User: I want to understand what makes a binder better against one target, an AAA family ATPase from Candidatus Woesearchaeota archaeon. The sequence may be only one domain of it.
Target: MVKIVFIRGAPAVGKTTITKELLQKLKKEHHLSCAYICEDDFRKQMQFKYKANDLIAHQNSVELIKTVILKLLELDNYDFVFIEGQFRYKPVLDKYAKFISENNFDSLLFQFELSLDKMRKRDAELRNTKSEDIEEVKSDVDAYTPKNAVIIKTKKPIDKTIKEILSELV
The starting binder is a 64-residue minibinder.
Starting binder: MKEKKEKTKKMARELLKIAPDKDDQYTPVLEVLLLILQDGDVSDDILEMIVNYLEFLKEKFKKQ

The two are predicted to dock like this:
Amino acid sequence: MVKIVFIRGAPAVGKTTITKELLQKLKKEHHLSCAYICEDDFRKQMQFKYKANDLIAHQNSVELIKTVILKLLELDNYDFVFIEGQFRYKPVLDKYAKFISENNFDSLLFQFELSLDKMRKRDAELRNTKSEDIEEVKSDVDAYTPKNAVIIKTKKPIDKTIKEILSELV
Amino acid sequence: MKEKKEKTKKMARELLKIAPDKDDQYTPVLEVLLLILQDGDVSDDILEMIVNYLEFLKEKFKKQ
């Protein structure tokens, strides 16, 4: 049975880097196949074309991502489907939770946490998109932590973080 | 609408050829979008979202 894995976190907590490393390890060391959905790419198409505000862009991405997930599950070629993104807003995360519950899908939610000071340091080193308001996004993500979320503190070395996540998946 | 579907399929196939997809980041999603477009029951709203996503990726791949 395919497991749907949500990787949730604010910018600069390391979610993309850790997710890609995790996909490589699952494939190479465990011989498990994974599909990867970058929620940012789906969300940003609304901002690219329509200049939609952030909440509307997040809400609109849900329907297309659900459609992609359903087709991936229908193919049954994957052991895991990873969706990595901010999932900044409670109503958006609630839509995914309802989708999972209504279909009785097997799923896990990992919520990545890192201090604001460390997030700002990583953002300055890695990127020059400015961006955005890392503090506001972190505040919104942290303000709603689902009870079933597995909390991942990403201040520790990437190898230990990967081992922690793998212990929940395999 | 049929012509829009065929144009959109062509765009998805072209993106599959040029995707910087060493670790299969884009290929599973692009292949699934092609299958969704080949189905007869995709809604107008979903089709429009697929078009917008593919256009966004096309611009993103140009920057790489």
Where does it sit?

Advisor: Two binder helices do most of the work. Helix 2 and the loops at its ends face the target's K20, strand residues A35 and Y36, loop residue Y78, and a greasy helical stretch with T67, V68, L72 and L75, where K71 adds a positive charge. Helix 3 faces the target's D41, F42, Q45, F48 and K49, plus E63 and L64. Everything here, structures and rankings alike, is computed: these are predicted changes in binding, and no experiment has measured them.

User: The first candidate carries two mutations, L to V at position 33 and D to Q at position 39. What do the old residues do?

Advisor: L33, on helix 2, only grazes the target's L64 and V68. D39, in the loop after that helix, comes just within reach of the target's K71. The candidate ranks far lower, so the start remains the best design so far. The model no longer settles on a binding pose. One possible reason is the loss of D39's negative charge near K71, but L33 changes too, so the blame can't be assigned.

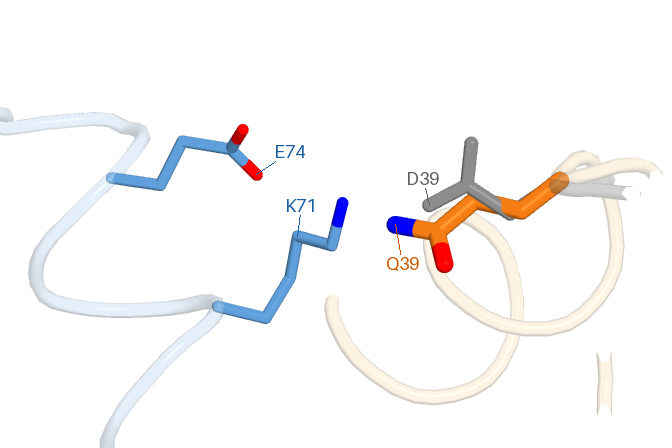
D to Q at position 39, laid onto the earlier design's pose, with the old side chain gray, the new one orange and the target's K71 and E74 blue. The close-ups each come from a single predicted structure, whose polar contacts are dashed; the discussion ignores those that don't recur across predictions.

User: Next, M to Q at position 49.

Advisor: M49 is on helix 3, where it lies against the target's E63 and L64. The mutation ranks higher and becomes the best design so far. Q49 keeps L64 but gives up E63, and the binder's E55 loses its salt bridge with the target's K49. Counting contacts therefore doesn't explain the gain. Perhaps a polar side chain simply suits this mixed greasy and charged spot better.

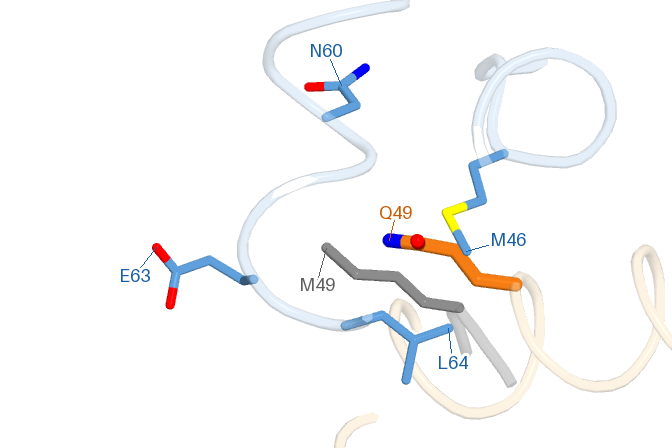
M to Q at position 49, near the target's M46, N60, E63 and L64.

User: Now a pair: P to S at position 28 and F to W at position 56.

Advisor: P28, on helix 2, rests against the target's Y78. F56, on helix 3, covers the target's D41 and Q45. Together the mutations rank lower, and the design with Q49 stays in front. W56 holds D41 and Q45 and adds K44, while S28 has no lasting contact with the target. That hints at the small, polar serine as the weak point, though the pair doesn't prove it.

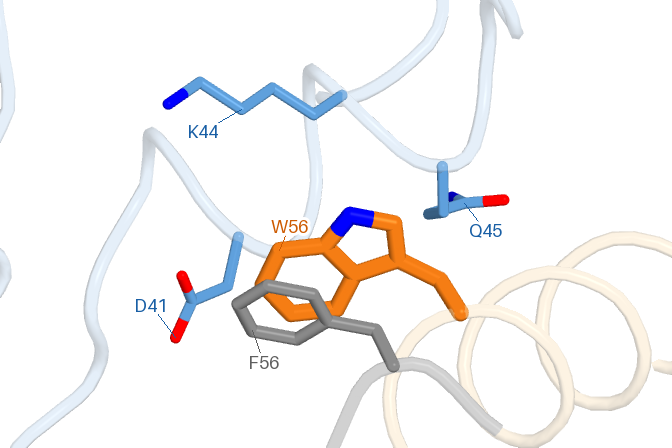
F to W at position 56, beside the target's D41, K44 and Q45.

User: What about Q to D at position 25?

Advisor: Q25 sits near the start of helix 2, against the target's Y36. The candidate ranks higher and is the new best design so far. D25 stays on Y36 and forms a salt bridge with the target's K20, and the binder's Y26 now reaches the target's D41. The likely reason is charge: an acid facing a lysine.

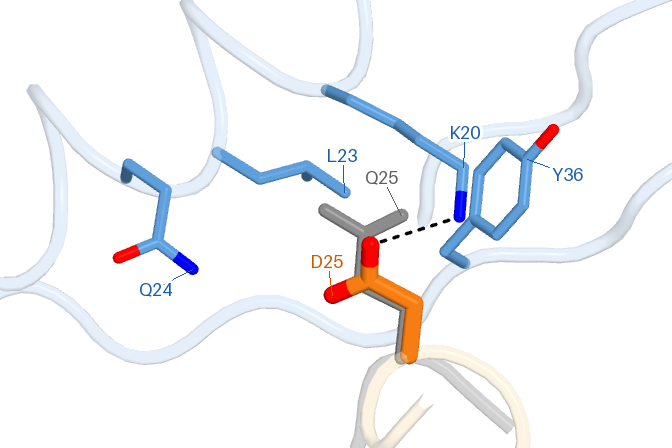
Q to D at position 25, with the target's K20, L23, Q24 and Y36.

User: Then L to V at position 35?

Advisor: L35 is on helix 2, with its side chain against the target's L75. This mutation ranks far lower, and D25 and Q49 carry on without it. V35 touches K71 instead of L75. Valine is shorter, so it probably can't cover L75 as leucine does.

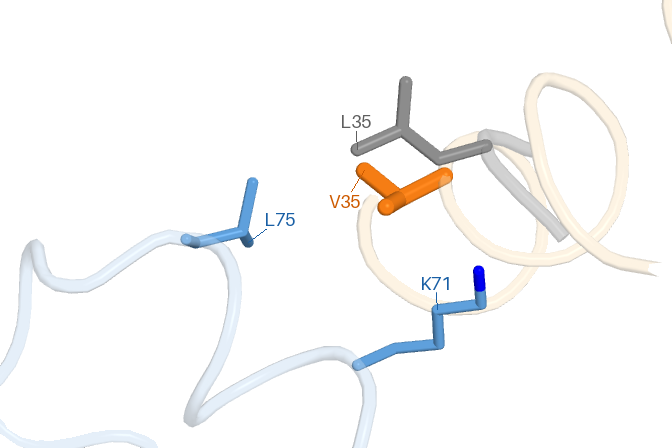
L to V at position 35, near the target's K71 and L75.

User: The next candidate has P to S at position 28 again, this time with E to D at position 31.

Advisor: P28 now covers both A35 and Y78 of the target, and E31, one turn along helix 2, brushes Y78. The pair ranks far lower and is dropped. No dependable pose emerges. Losing proline's greasy surface is a plausible cause, but the shorter acid at 31 may share in it.

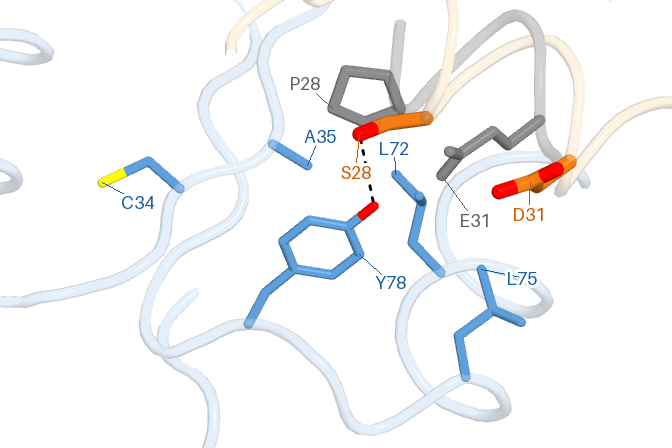
P to S at position 28 and E to D at position 31, around the target's C34, A35, L72, L75 and Y78.

User: Another pair on helix 2: L to N at position 33 and I to V at position 36.

Advisor: L33 lightly touches the target's L64 and V68, while I36 is buried against T67, V68 and K71. The candidate ranks far lower, leaving the best design so far unchanged. The predicted complex loses its definition. A polar N beside greasy residues is the more obvious suspect, since I to V is a mild trim, but the two aren't separated here.

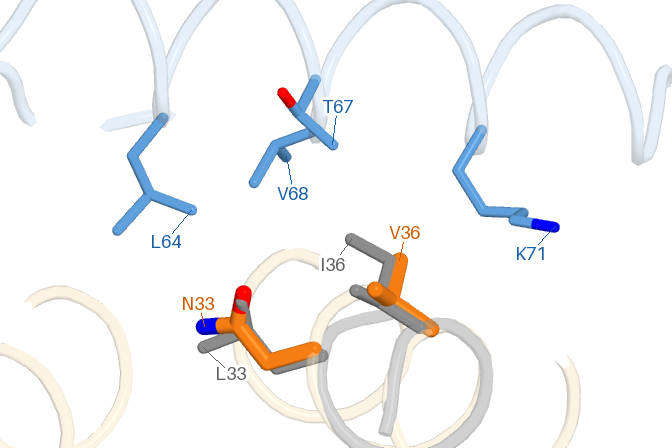
L to N at position 33 and I to V at position 36, laid onto the earlier design's pose, with the target's L64, T67, V68 and K71.

User: Over to helix 3, with E to L at position 48 and F to I at position 56.

Advisor: E48 has no lasting contact with the target at this stage, and F56 covers D41 and Q45. The double mutant ranks far lower and is set aside, with no reliable placement on the target. Isoleucine lacks the flat aromatic ring of F56, which may matter, though the loss of a charge at 48 could also contribute.

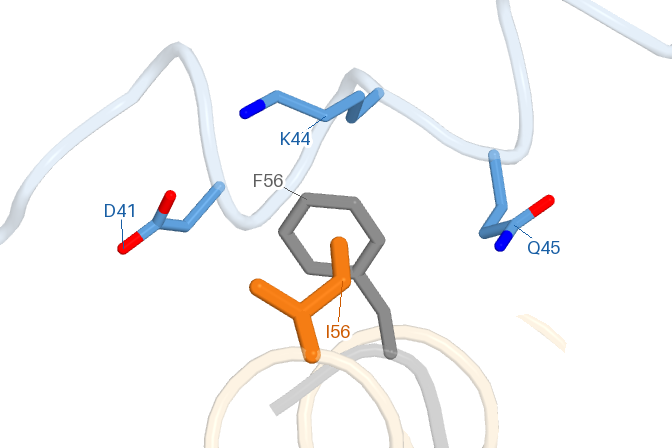
F to I at position 56, beside the target's D41, K44 and Q45.

User: And N to D at position 52 together with F to Y at position 56?

Advisor: N52 touches the target's Q45, and F56 again covers D41 and Q45. This candidate also ranks far lower, so nothing is carried forward. The pose becomes uncertain. Y56 keeps the ring but adds a polar hydroxyl, and D52 adds a negative charge. Either could be the problem, and the contacts don't say which.

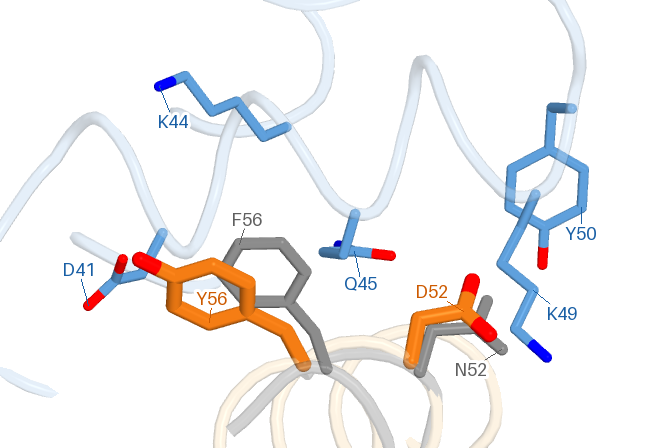
N to D at position 52 and F to Y at position 56, laid onto the earlier design's pose, near the target's D41, K44, Q45, K49 and Y50.

User: Position 35 returns, now L to M, alongside E to R at position 55.

Advisor: L35 lies against the target's L75, while E55, on helix 3, makes no lasting contact. The pair ranks about level with the best design so far, which is kept. M35 still covers L75, as expected of a side chain that is both long and greasy. R55 brings a positive charge close to the target's K49, which should be unfavorable, yet no clear penalty shows in the pair.

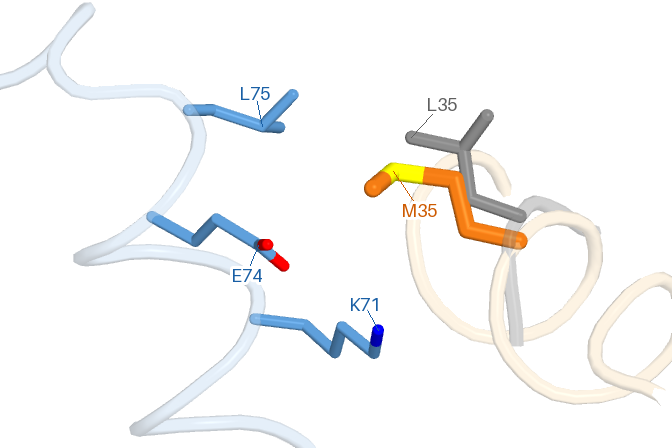
L to M at position 35, with the target's K71, E74 and L75.

User: What does L to Y at position 33 do on its own?

Advisor: L33 makes only slight contact with the target's L64 and V68. Even so, the mutation ranks far lower and is discarded, because the model can't place the binder with any certainty. Tyrosine is much bulkier than leucine and carries a hydroxyl, so it probably doesn't fit here.

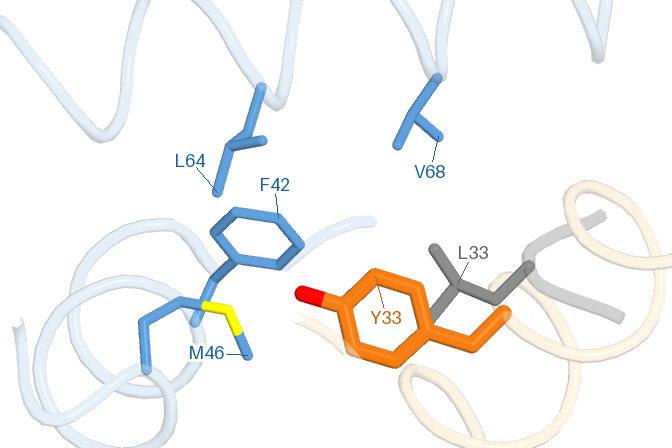
L to Y at position 33, near the target's F42, M46, L64 and V68.

User: Y to E at position 53?

Advisor: Y53, on helix 3, sits against the target's D41 and F42. The mutation ranks far lower, and the best design so far stands. The binding pose falls apart in the prediction. E53 gives up the aromatic ring next to F42 and puts a negative charge near the negative D41, a likely clash of charge.

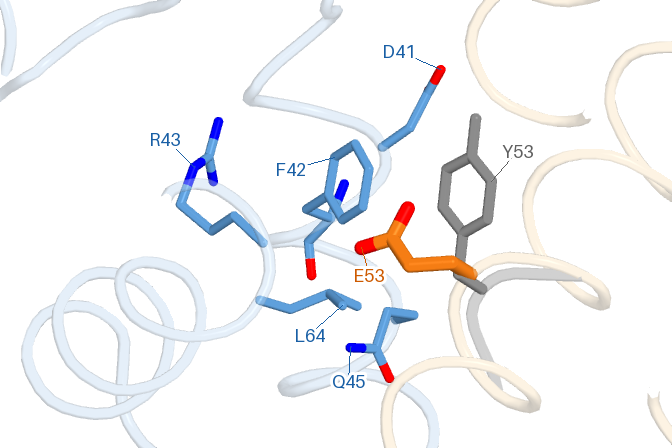
Y to E at position 53, laid onto the earlier design's pose, with the target's D41, F42, R43, Q45 and L64.

User: Next, E to L at position 31 with I to S at position 50.

Advisor: E31 is just in touch with the target's Y78, and I50, on helix 3, is pressed against L64. The candidate ranks far lower and goes no further. L31 shifts to a faint contact with L75, and S50 keeps only a trace of the L64 contact. Serine is small and polar, a poor match for a leucine, but the change at 31 can't be cleared.

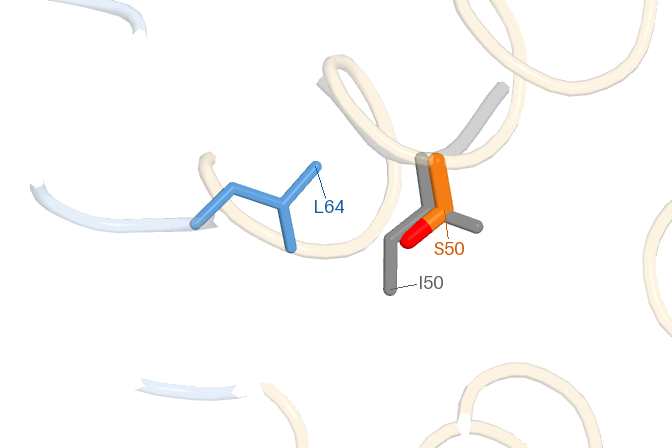
I to S at position 50, beside the target's L64.

User: And I to S at position 36, alone?

Advisor: I36 fills the space against the target's T67, V68 and K71. The mutation ranks far lower, so I36 stays. No trustworthy pose remains. Replacing a large greasy side chain with a small polar one probably removes much of what holds helix 2 in place.

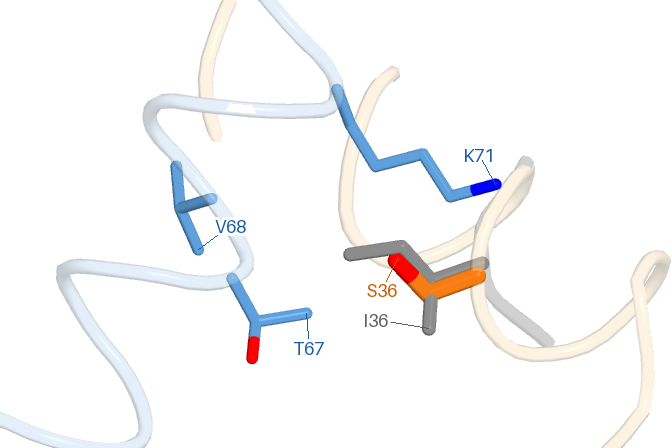
I to S at position 36, near the target's T67, V68 and K71.

User: Back to position 50, this time I to F.

Advisor: I50 lies against the target's L64. The candidate ranks lower, though the drop is smaller than with the mutation just before, and I50 is kept. F50 holds L64 and adds F42, and the binder's Q49 gains a hydrogen bond to the target's Q45. However, the binder's I36 loses V68. The larger ring may push the helices slightly out of place.

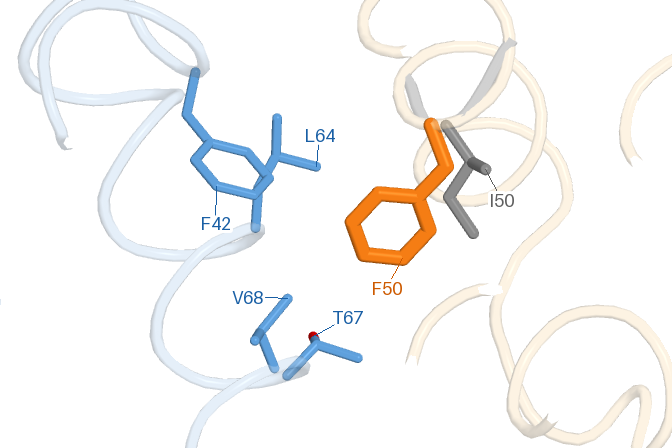
I to F at position 50, with the target's F42, L64, T67 and V68.

User: What about D to N at position 39?

Advisor: D39 only just meets the target's K71. The mutation ranks far lower, and D39 is retained. The binder no longer has a well-defined position. N is nearly the same size as D but uncharged, so the negative charge near K71 is probably what matters.

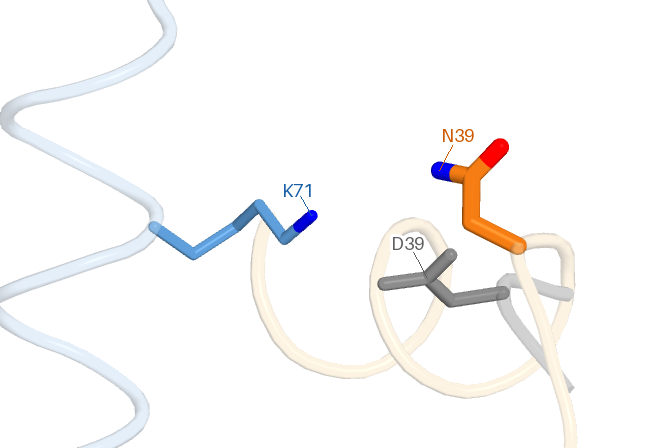
D to N at position 39, laid onto the earlier design's pose, with the target's K71.

User: Now V to A at position 32 and Y to F at position 53.

Advisor: V32, on helix 2, touches the target's V68, K71 and L72, and Y53 covers D41 and F42. The pair ranks higher and becomes the best design so far. A32 keeps V68 and L72 but lets go of K71, while F53 keeps both of its contacts. Elsewhere, the binder's L35 reaches K71, E31 forms a hydrogen bond with Y78, and D25 lies closer against K20. The smaller alanine may let helix 2 settle better, but the two mutations arrive together and neither can claim the gain.

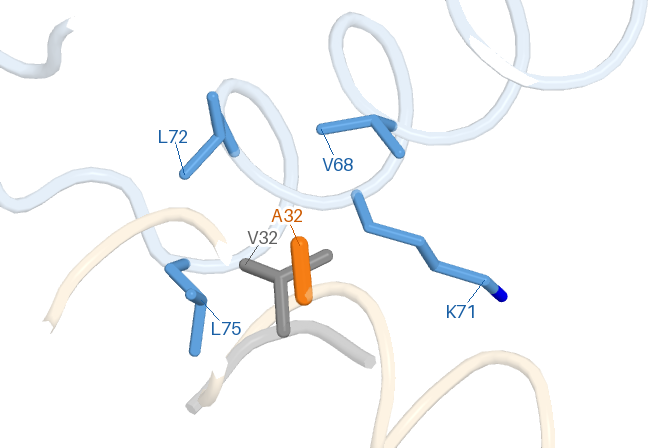
V to A at position 32, near the target's V68, K71, L72 and L75.

User: D to E at position 25?

Advisor: D25 both touches the target's K20 and forms a salt bridge with it. The mutation ranks about level, so D25 stays. E25 keeps both interactions, and the binder's I46 picks up the target's E63, but the binder's D23 loses its own salt bridge with K20. Either acid seems to serve, since both carry the same charge.

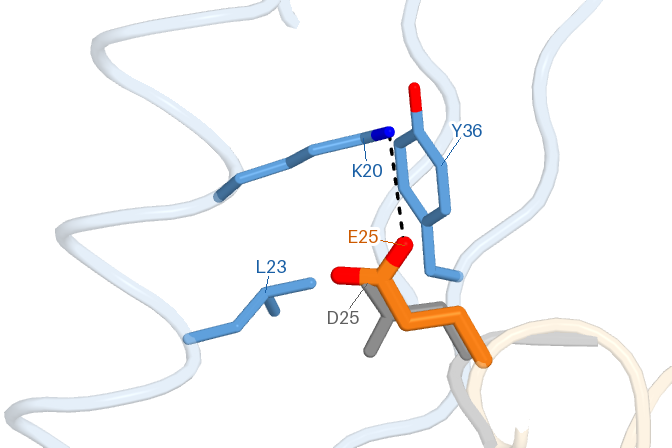
D to E at position 25, with the target's K20, L23 and Y36.

User: And Q to K at position 49?

Advisor: Q49 lies against the target's M46 and L64, and its side chain hydrogen-bonds to the backbone of N60. The mutation ranks far lower, and Q49 is kept. K49 of the binder touches M46 and F48 instead, losing L64 and the hydrogen bond. The binder's D23 also loses its salt bridge with K20, and Y26 its contact with D41. A positive charge probably suits this largely greasy spot less than a neutral polar group.

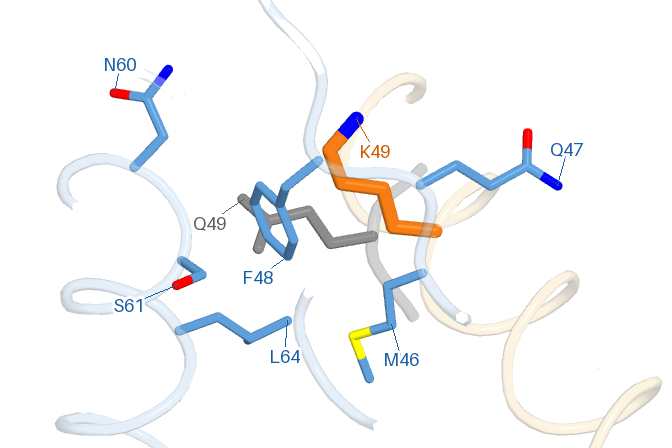
Q to K at position 49, near the target's M46, Q47, F48, N60, S61 and L64.

User: So which design comes out on top?

Advisor: It is the one carrying D25, A32, Q49 and F53, and it ranks far higher than the start.
Final binder: MKEKKEKTKKMARELLKIAPDKDDDYTPVLEALLLILQDGDVSDDILEQIVNFLEFLKEKFKKQ

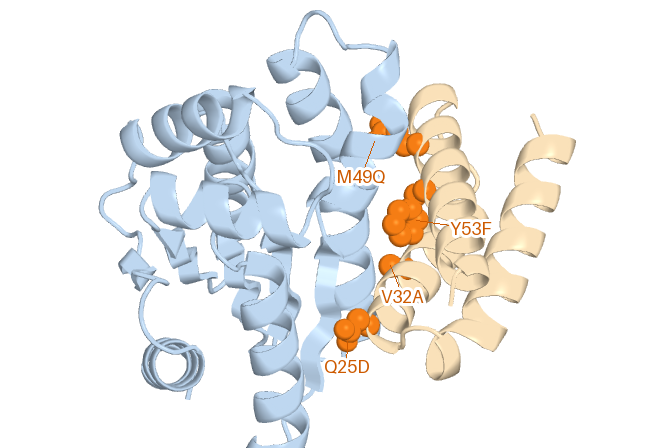
The whole final complex, with the target pale blue, the binder pale orange and the side chains that differ from the start as orange spheres.

User: What does this target want from a binder, then?

Advisor: The predictions favor a greasy core with acids at its edges. On helix 2, position 36 needs a large greasy side chain against the target's T67, V68 and K71: serine alone ranks far lower. Position 35 needs length to cover L75, so leucine works, methionine appears tolerated, and valine fails. Position 33 favors leucine despite its light contact. Tyrosine fails there alone, while valine and asparagine fail only in pairs, which is weaker evidence. Alanine at 32 is part of a winning pair, so its own worth is unproven.

At the edges, position 25 wants an acid for the target's K20, and position 39 wants to keep its aspartate near K71.

On helix 3, position 53 favors an aromatic ring against F42, and glutamate should be avoided. F53 is in the best design, but whether it beats tyrosine by itself is untested. Position 50 favors isoleucine against L64, as phenylalanine ranks lower. Position 49 favors neutral, polar glutamine over both methionine and lysine.

Some lessons stay tentative. F56 and P28 look worth keeping, since every candidate that changes either ranks lower, but each of those candidates carries a second mutation. The same doubt covers E31, E48 and N52. What to avoid is clearer: small or polar residues in the greasy core, lost acids facing K20 or K71, and the assumption that more contacts mean a higher rank.